Designing a nanobody against a HicB family antitoxin

This site poses a problem of mixed chemistry: aromatic side chains on strands and helices lie among charged groups and exposed backbone. A binder has to cover the greasy patches without stranding polar atoms that water would otherwise satisfy. The target is a type II toxin-antitoxin system HicB family antitoxin from Psychrilyobacter, possibly a single domain of it, and the binder is a nanobody (VHH). Each reported effect rests on the rating of a predicted interface, so structures and outcomes alike are computed, not measured.

Target sequence: MKNIYIYPAIFSYANDNDDNDDILVEFPNLDGVFTFGTRPKEAYYKAKNCLESYLYRMEERGKIIPEPPKKNDIKLKENQVIEMIKVNMNLVRDEIHNKAV

Starting nanobody: QVQLQESGGGLVQAGGSLRLSCAASGTTFRIDLMGWYRQAPGKEREFVATININGRTVYADSVKGRFTISRDNAKNTVYLQMNSLKPEDTAVYYCAVDERGDYVVDYWGQGTQVTVSS

The predicted pose of the binder on its target:
Amino acid sequence: MKNIYIYPAIFSYANDNDDNDDILVEFPNLDGVFTFGTRPKEAYYKAKNCLESYLYRMEERGKIIPEPPKKNDIKLKENQVIEMIKVNMNLVRDEIHNKAV
Amino acid sequence: QVQLQESGGGLVQAGGSLRLSCAASGTTFRIDLMGWYRQAPGKEREFVATININGRTVYADSVKGRFTISRDNAKNTVYLQMNSLKPEDTAVYYCAVDERGDYVVDYWGQGTQVTVSS
């Protein structure tokens, strides 16, 4: 069972005058895995939680988890940046079991 | 206690268009995320599109350029304009609400059938 996952996440900033109000985060190759945050730090943690939940569900259902794309293969638009999101699934599994108890 | 009412499904020929609507009721607060999912017979429910309260959109790759999601915040209503429809778009389309924006759908509609004939 794989314990460490590292996926690129694309952060897209809004084009209006409100710099941090609406940051979209998407994961390439993980269709339907996305979130929104109001500040870069909040958006990062929400993206991490979103990826953790996705990975946990895929593991529980025995589904094949798509490989992350290579960072250099990702084409960015002008208002986008990449952050690498690292997930430790041992911590995620432990946290979920503690909440269930 | 949000209730979702979908409309606009039906039978259409390939290349045609349909517009889905979904009105949310039963809350005094504006809903953060509204969206659409679909499920074809024998397949898992899949993401189609979402729109947040500020109008930012996310689309599944399979519908980009053909589908447009929009919302009317005053009416708590989400719309899905579906153009250039293909037989592969045939599915039950579900309205979805993620009230807090935490990637967990809190409420689902009953679904509306879209059938695209060749």

Numbering is sequential along each chain, with no antibody scheme applied. At the start, the nanobody's CDR1 and CDR2 loops meet target Asp22, Leu24, Phe34 and Phe36, while Tyr103 in CDR3 rests on target Gly32 and Val33. In the framework, Phe47 covers target Gly32 and Phe34, and Glu44 pairs with target Arg61 and Lys63. Every mutation is made in the nanobody, and each trial is compared with the incumbent, the best design so far.

1. What happens with T50V in CDR2 and Y103F in CDR3? Predicted binding is essentially unchanged, and the starting design stays. Valine, similar in shape to threonine, keeps the contact with target Phe34. The ring at 103, now without its hydroxyl, leaves target Gly32 and Val33 for Phe34, Thr35, Phe36 and Lys46, apparently an even trade.

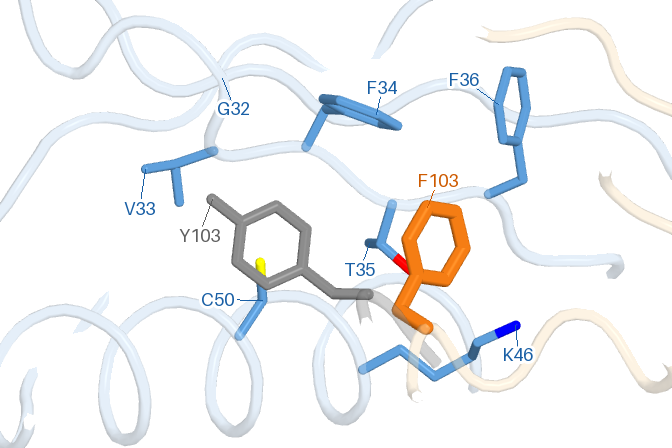
Y103F near target Gly32, Val33, Phe34, Thr35, Phe36 and Lys46, with the old side chain gray, the new one orange and the target's residues blue. Dashes in these pictures mark polar contacts in a single prediction; the text goes by what most predictions agree on, which may be fewer bonds.

2. How does the design fare with N54I in CDR2 and G101I in CDR3? It scores far below the incumbent, and no reliable binding mode emerges. Asn54 had rested against target Asp22, and Gly101 had grazed target Thr35. A hydrocarbon beside a carboxylate could be costly, as could a branched residue in place of flexible glycine, but this trial cannot separate the two.

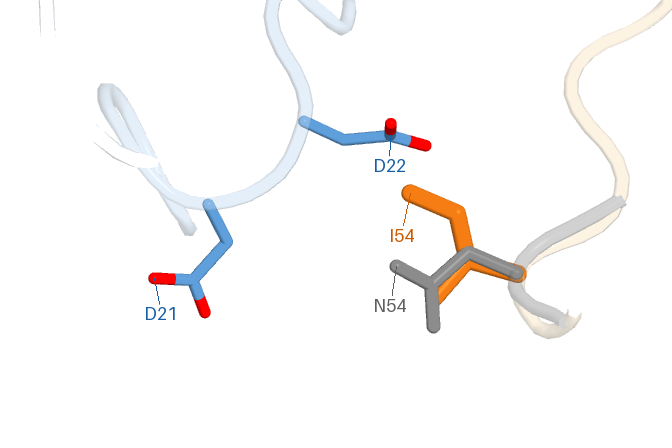
N54I, laid onto the earlier design's pose, near target Asp21 and Asp22.

3. What does R56H in CDR2 do? The variant scores about level with the incumbent and is not kept. Arg56 hydrogen-bonds to the backbone of target Ser12 and Asp22 and lies against Asp22 and Phe36. The shorter histidine retains only Phe36, and the nanobody docks differently, which may offset the lost bonds.

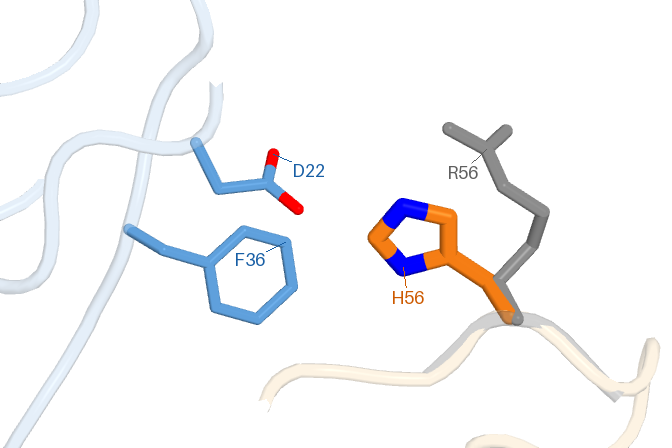
R56H near target Asp22 and Phe36, with the old binder laid onto the new pose.

4. And R56P, at the same position? Again predicted binding hardly moves, and the incumbent stays. Proline cannot donate arginine's hydrogen bonds and makes no consistent contact with the target, while the pose again differs. Arg56 therefore seems less essential than its contacts suggest.

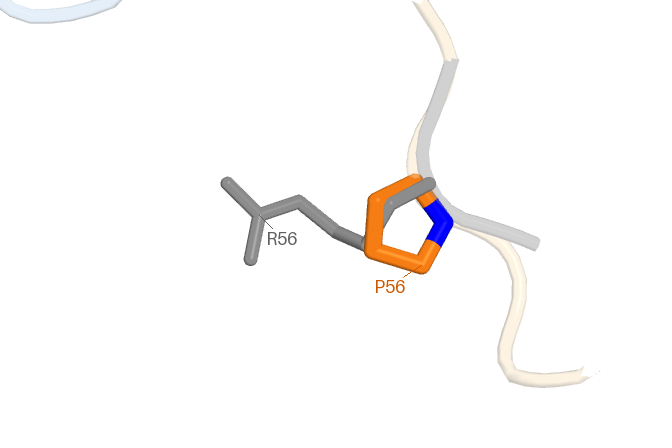
R56P, with the old binder laid onto the new pose and no target residue close enough to draw.

5. What follows from V58I in CDR2? Predicted binding is about the same, so valine remains. The longer side chain exchanges target Leu24 and Phe34 for Asp22 and Phe36 as the pose shifts. Nanobody Arg45 gains a salt bridge to target Asp31, but Glu44 loses its bridge to target Lys63 and Leu33 leaves target Phe36. The gains and losses appear to cancel.

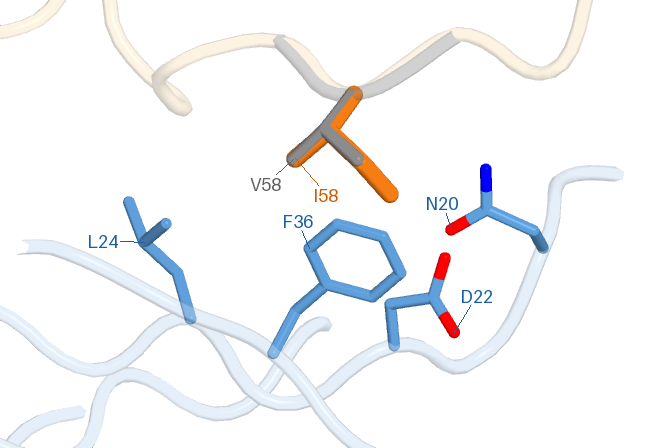
V58I near target Asn20, Asp22, Leu24 and Phe36, with the old binder laid onto the new pose.

6. How do D98L and D102G in CDR3 affect the design? Predicted binding is improved, and this variant becomes the incumbent. Neither aspartate had a stable target contact, and Leu98 has none either. Gly102, however, forms a backbone-to-backbone hydrogen bond with target Phe34, and nanobody Tyr103 gains target Ser53. Glycine plausibly lets the loop approach the strand, though removing two negative charges may also contribute.

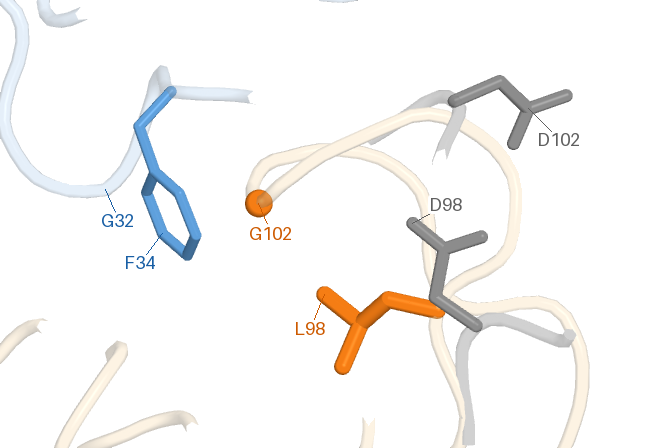
D102G and D98L near target Gly32 and Phe34, with the old binder laid onto the new pose.

7. What comes of combining L33M in CDR1, T50V in CDR2 and E99S in CDR3? The combination scores above the incumbent, and all three are carried forward. Met33 takes over leucine's contact with target Phe36, and Val50 stays on target Phe34, both nonpolar matches for aromatic rings. Ser99 brushes target Lys46, where glutamate had no lasting contact, and nanobody Arg100 gains a backbone hydrogen bond to target Thr35. No single mutation can be credited, and T50V already appeared in the neutral trial 1.

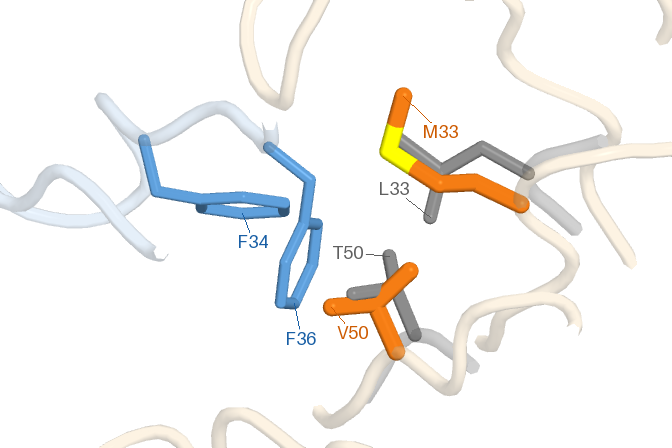
L33M and T50V beside target Phe34 and Phe36.

8. What is the effect of M33F in CDR1 with G102I and Y103L in CDR3? Predicted binding is greatly reduced. Phe33 still meets target Phe36, but Ile102 merely leans on target Phe34, without glycine's backbone bond. Leu103 only skims target Gly32, Val33 and Cys50, whereas tyrosine lay against Tyr54 and Arg57. The nanobody also loses the Arg100 bond to target Thr35 and the Asn54 and Arg56 interactions with target Asp22, suggesting a widely disturbed fit.

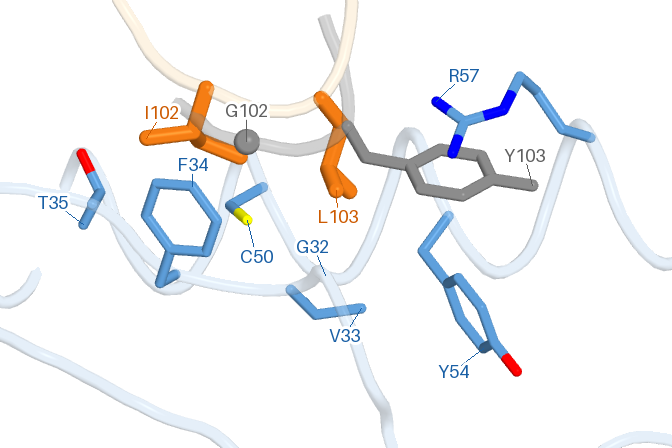
Y103L and G102I near target Gly32, Val33, Phe34, Cys50, Tyr54 and Arg57.

9. How does the CDR3 pair G102Y and Y103K compare? It scores below the incumbent. Tyr102 touches target Asn49 but gives up the backbone bond to Phe34. Lys103 finds no lasting partner in place of target Tyr54 and Arg57; a positive chain is probably a poor substitute for a ring beside arginine. Either change could explain the drop.

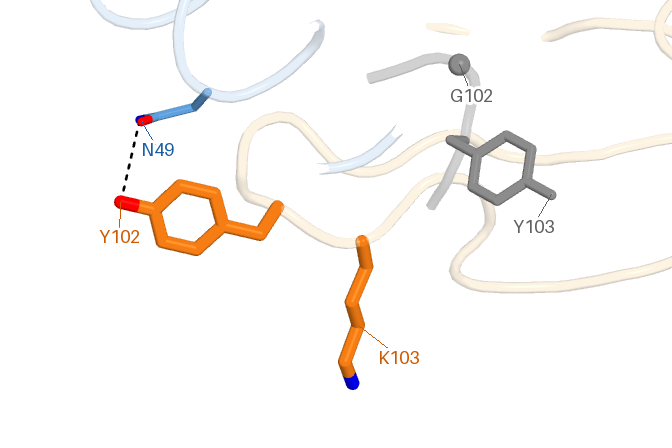
G102Y and Y103K near target Asn49, with the old binder laid onto the new pose.

10. What about G102S with Y103W? Predicted binding is reduced. The large tryptophan spreads over target Val33, Phe34, Cys50, Ser53, Tyr54 and Arg57 and hydrogen-bonds to the Cys50 backbone. Yet Ser102 loses the backbone bond to target Phe34, nanobody Arg100 loses its bond to target Thr35, and Arg56 its salt bridge to target Asp22. The extra packing apparently does not repay these losses.

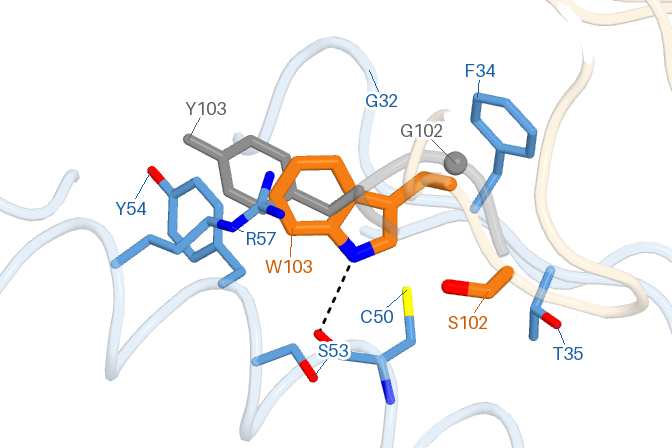
Y103W and G102S near target Phe34, Thr35, Cys50, Ser53, Tyr54 and Arg57.

11. Where do V50L and N52L in CDR2 leave the design? They put it far below the incumbent. The leucines keep the contacts with target Phe34 and Phe36 respectively, but Leu52 cannot make asparagine's hydrogen bond to target Asp22. The pose shifts, nanobody Asn54 and Arg56 lose their bonds to that carboxylate, and nanobody Asp61 comes near the like-charged target Asp31. Lost polar pairing is a likely cause, though bulk at 50 may share the blame.

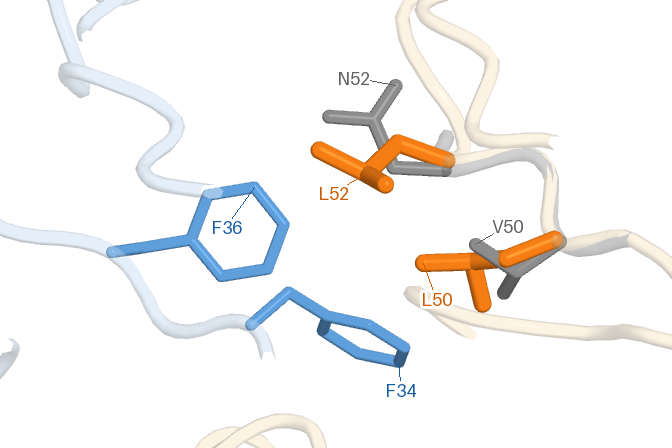
V50L and N52L beside target Phe34 and Phe36, with the old binder laid onto the new pose.

12. What does R100M in CDR3 change? Predicted binding is improved, and Met100 joins the incumbent. The backbone hydrogen bond to target Thr35 survives, and the new side chain settles against target Tyr45, Lys46 and Asn49 on a helix. Flexible, uncharged methionine probably suits the aromatic ring and the lysine's hydrocarbon stem, while avoiding arginine's positive charge next to Lys46.

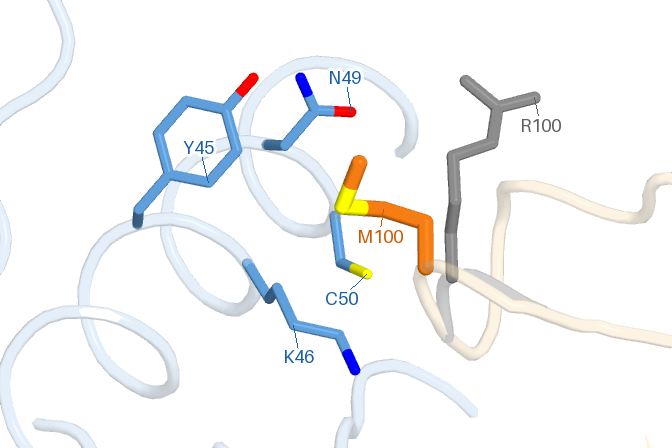
R100M near target Tyr45, Lys46, Asn49 and Cys50.

13. How do D32E in CDR1, N54G in CDR2 and Y103H in CDR3 perform together? The variant scores below the incumbent. Glu32 drops aspartate's faint contact with target Lys46. Gly54 has no amide to bond with target Asp22, and nanobody Arg56 loses its salt bridge there too. The smaller His103 keeps target Gly32, Val33 and Tyr54 but misses Ser53 and Arg57. The cost may be spread over several of these sites.

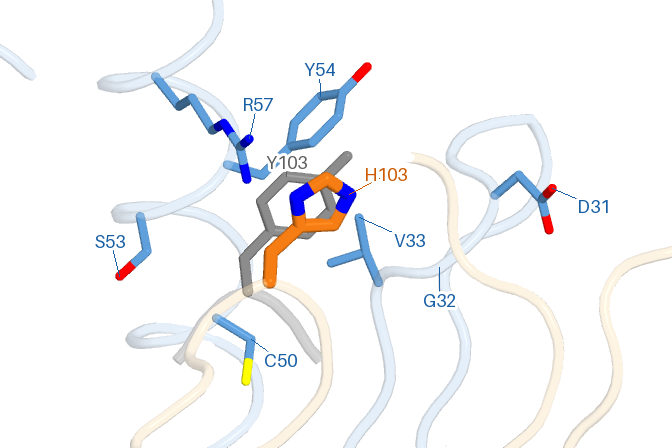
Y103H near target Gly32, Val33, Ser53, Tyr54 and Arg57.

14. What does G102A do on its own? Predicted binding is reduced. Alanine keeps the backbone bond to target Phe34 and even adds packing there, so the local contacts do not explain the result. Farther off, nanobody Arg56 loses its salt bridge to target Asp22. Perhaps the loop needs glycine's backbone freedom or lack of bulk, which would fit the earlier substitutions here.

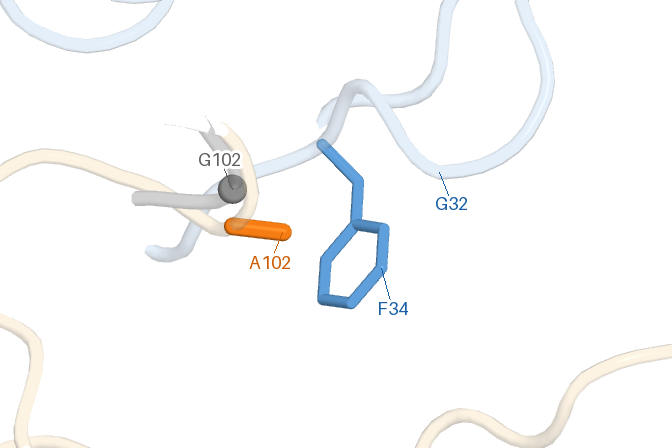
G102A beside target Gly32 and Phe34.

15. How does R56I in CDR2 compare? Predicted binding is roughly unchanged, and arginine is retained. Isoleucine keeps target Phe36 but gives up the backbone bonds to Ser12 and Asp22 and the salt bridge to Asp22; nanobody Val58 also leaves target Phe36. As with histidine and proline, arginine's polar links seem to add little net benefit, possibly because water competes well for them.

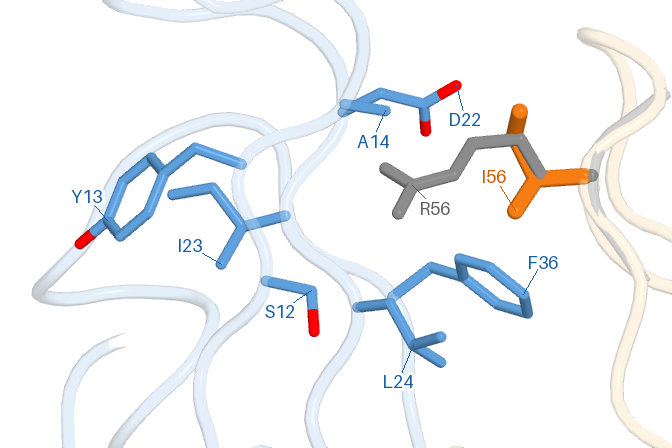
R56I near target Ser12, Asp22, Leu24 and Phe36.

16. What results from N54I in CDR2 with G102Q in CDR3? The pair scores far below the incumbent, with no trustworthy pose to inspect. Asn54 had hydrogen-bonded to target Asp22, which isoleucine's side chain cannot do, and Gly102 had bonded to the backbone of target Phe34. Both mutations are suspect, given trials 2 and 14.

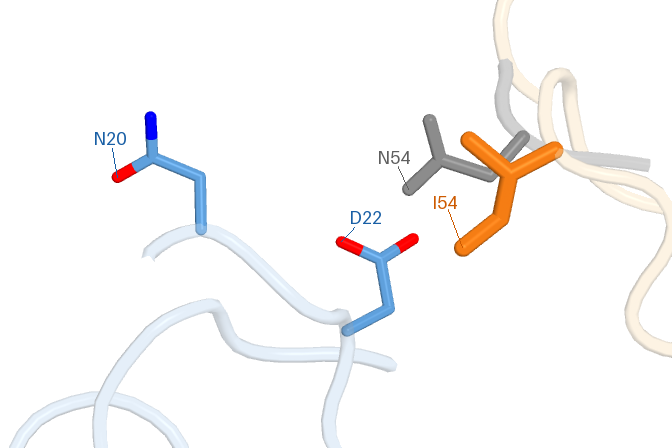
N54I near target Asn20 and Asp22.

17. What is the outcome of V58S in CDR2 and V104L in CDR3? The variant scores about even with the incumbent and is not adopted. Ser58 trades valine's packing on target Leu24, Phe34 and Phe36 for a hydrogen bond to Glu26. Leu104 keeps target Cys50 and extends to Ser53. Position 58 seems to border both greasy and polar surface, although the two mutations could be offsetting each other.

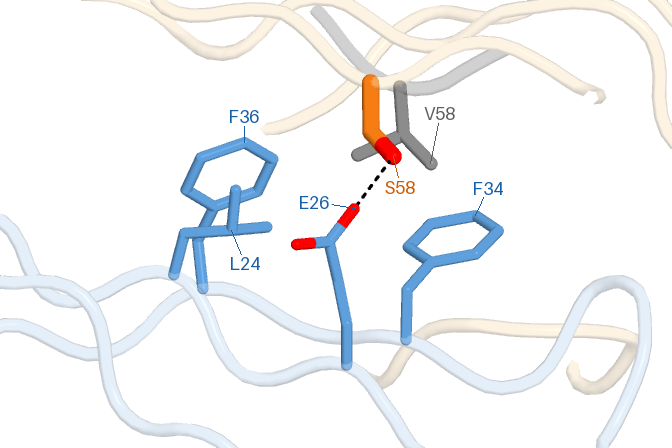
V58S near target Leu24, Glu26, Phe34 and Phe36.

18. What happens when N54L in CDR2 accompanies L98K and Y103W in CDR3? Predicted binding is sharply reduced, and no dependable pose is found. Leu54 removes the amide that bonded to target Asp22, Lys98 puts a charge where leucine grazed target Phe34, and Trp103 enlarges a ring that lay against target Ser53, Tyr54 and Arg57. Every variant with a hydrophobic residue at 54 loses a clear pose, though none tests that change alone.

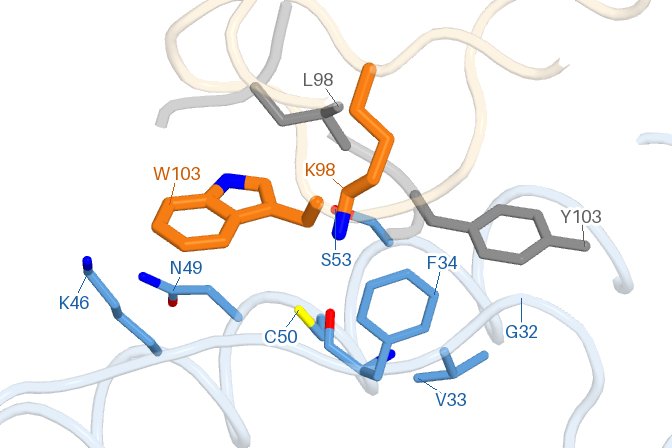
Y103W and L98K near target Gly32, Val33, Phe34, Lys46, Cys50 and Ser53.

The best design overall is the incumbent from trial 12, carrying L33M, T50V, D98L, E99S, R100M and D102G. Its predicted binding is greatly improved over the start, and its interface is modelled with confidence.

Final nanobody: QVQLQESGGGLVQAGGSLRLSCAASGTTFRIDMMGWYRQAPGKEREFVAVININGRTVYADSVKGRFTISRDNAKNTVYLQMNSLKPEDTAVYYCAVLSMGGYVVDYWGQGTQVTVSS

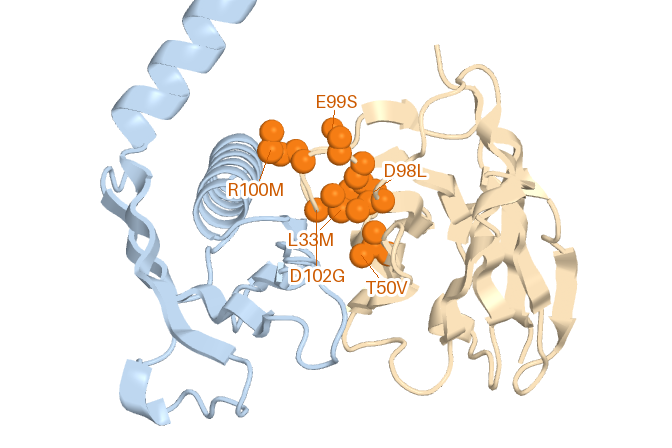
The whole final complex, with the target pale blue, the binder pale orange and the side chains that differ from the start as orange spheres.

For this target, the predictions favor a CDR3 that pairs its backbone with target Phe34 and Thr35. That means glycine at nanobody position 102, where even alanine is worse, and a flexible nonpolar residue such as methionine at 100, against target Tyr45, Lys46 and Asn49. Tyrosine at 103 spans target Gly32, Val33, Ser53, Tyr54 and Arg57; phenylalanine is tolerated in the starting design, but every variant with another replacement scores lower, always alongside other mutations.

The favored design also covers target Phe34 and Phe36 with nonpolar Met33, Phe47 and Val50, and offers target Asp22 the amides of Asn52 and Asn54. Framework Glu44, never mutated, pairs with target Arg61 and Lys63, while positions 56 and 58 appear tolerant. The predictions argue against any side chain at 102, a positive charge at 100 and, less certainly, hydrophobic replacements for the asparagines facing target Asp22.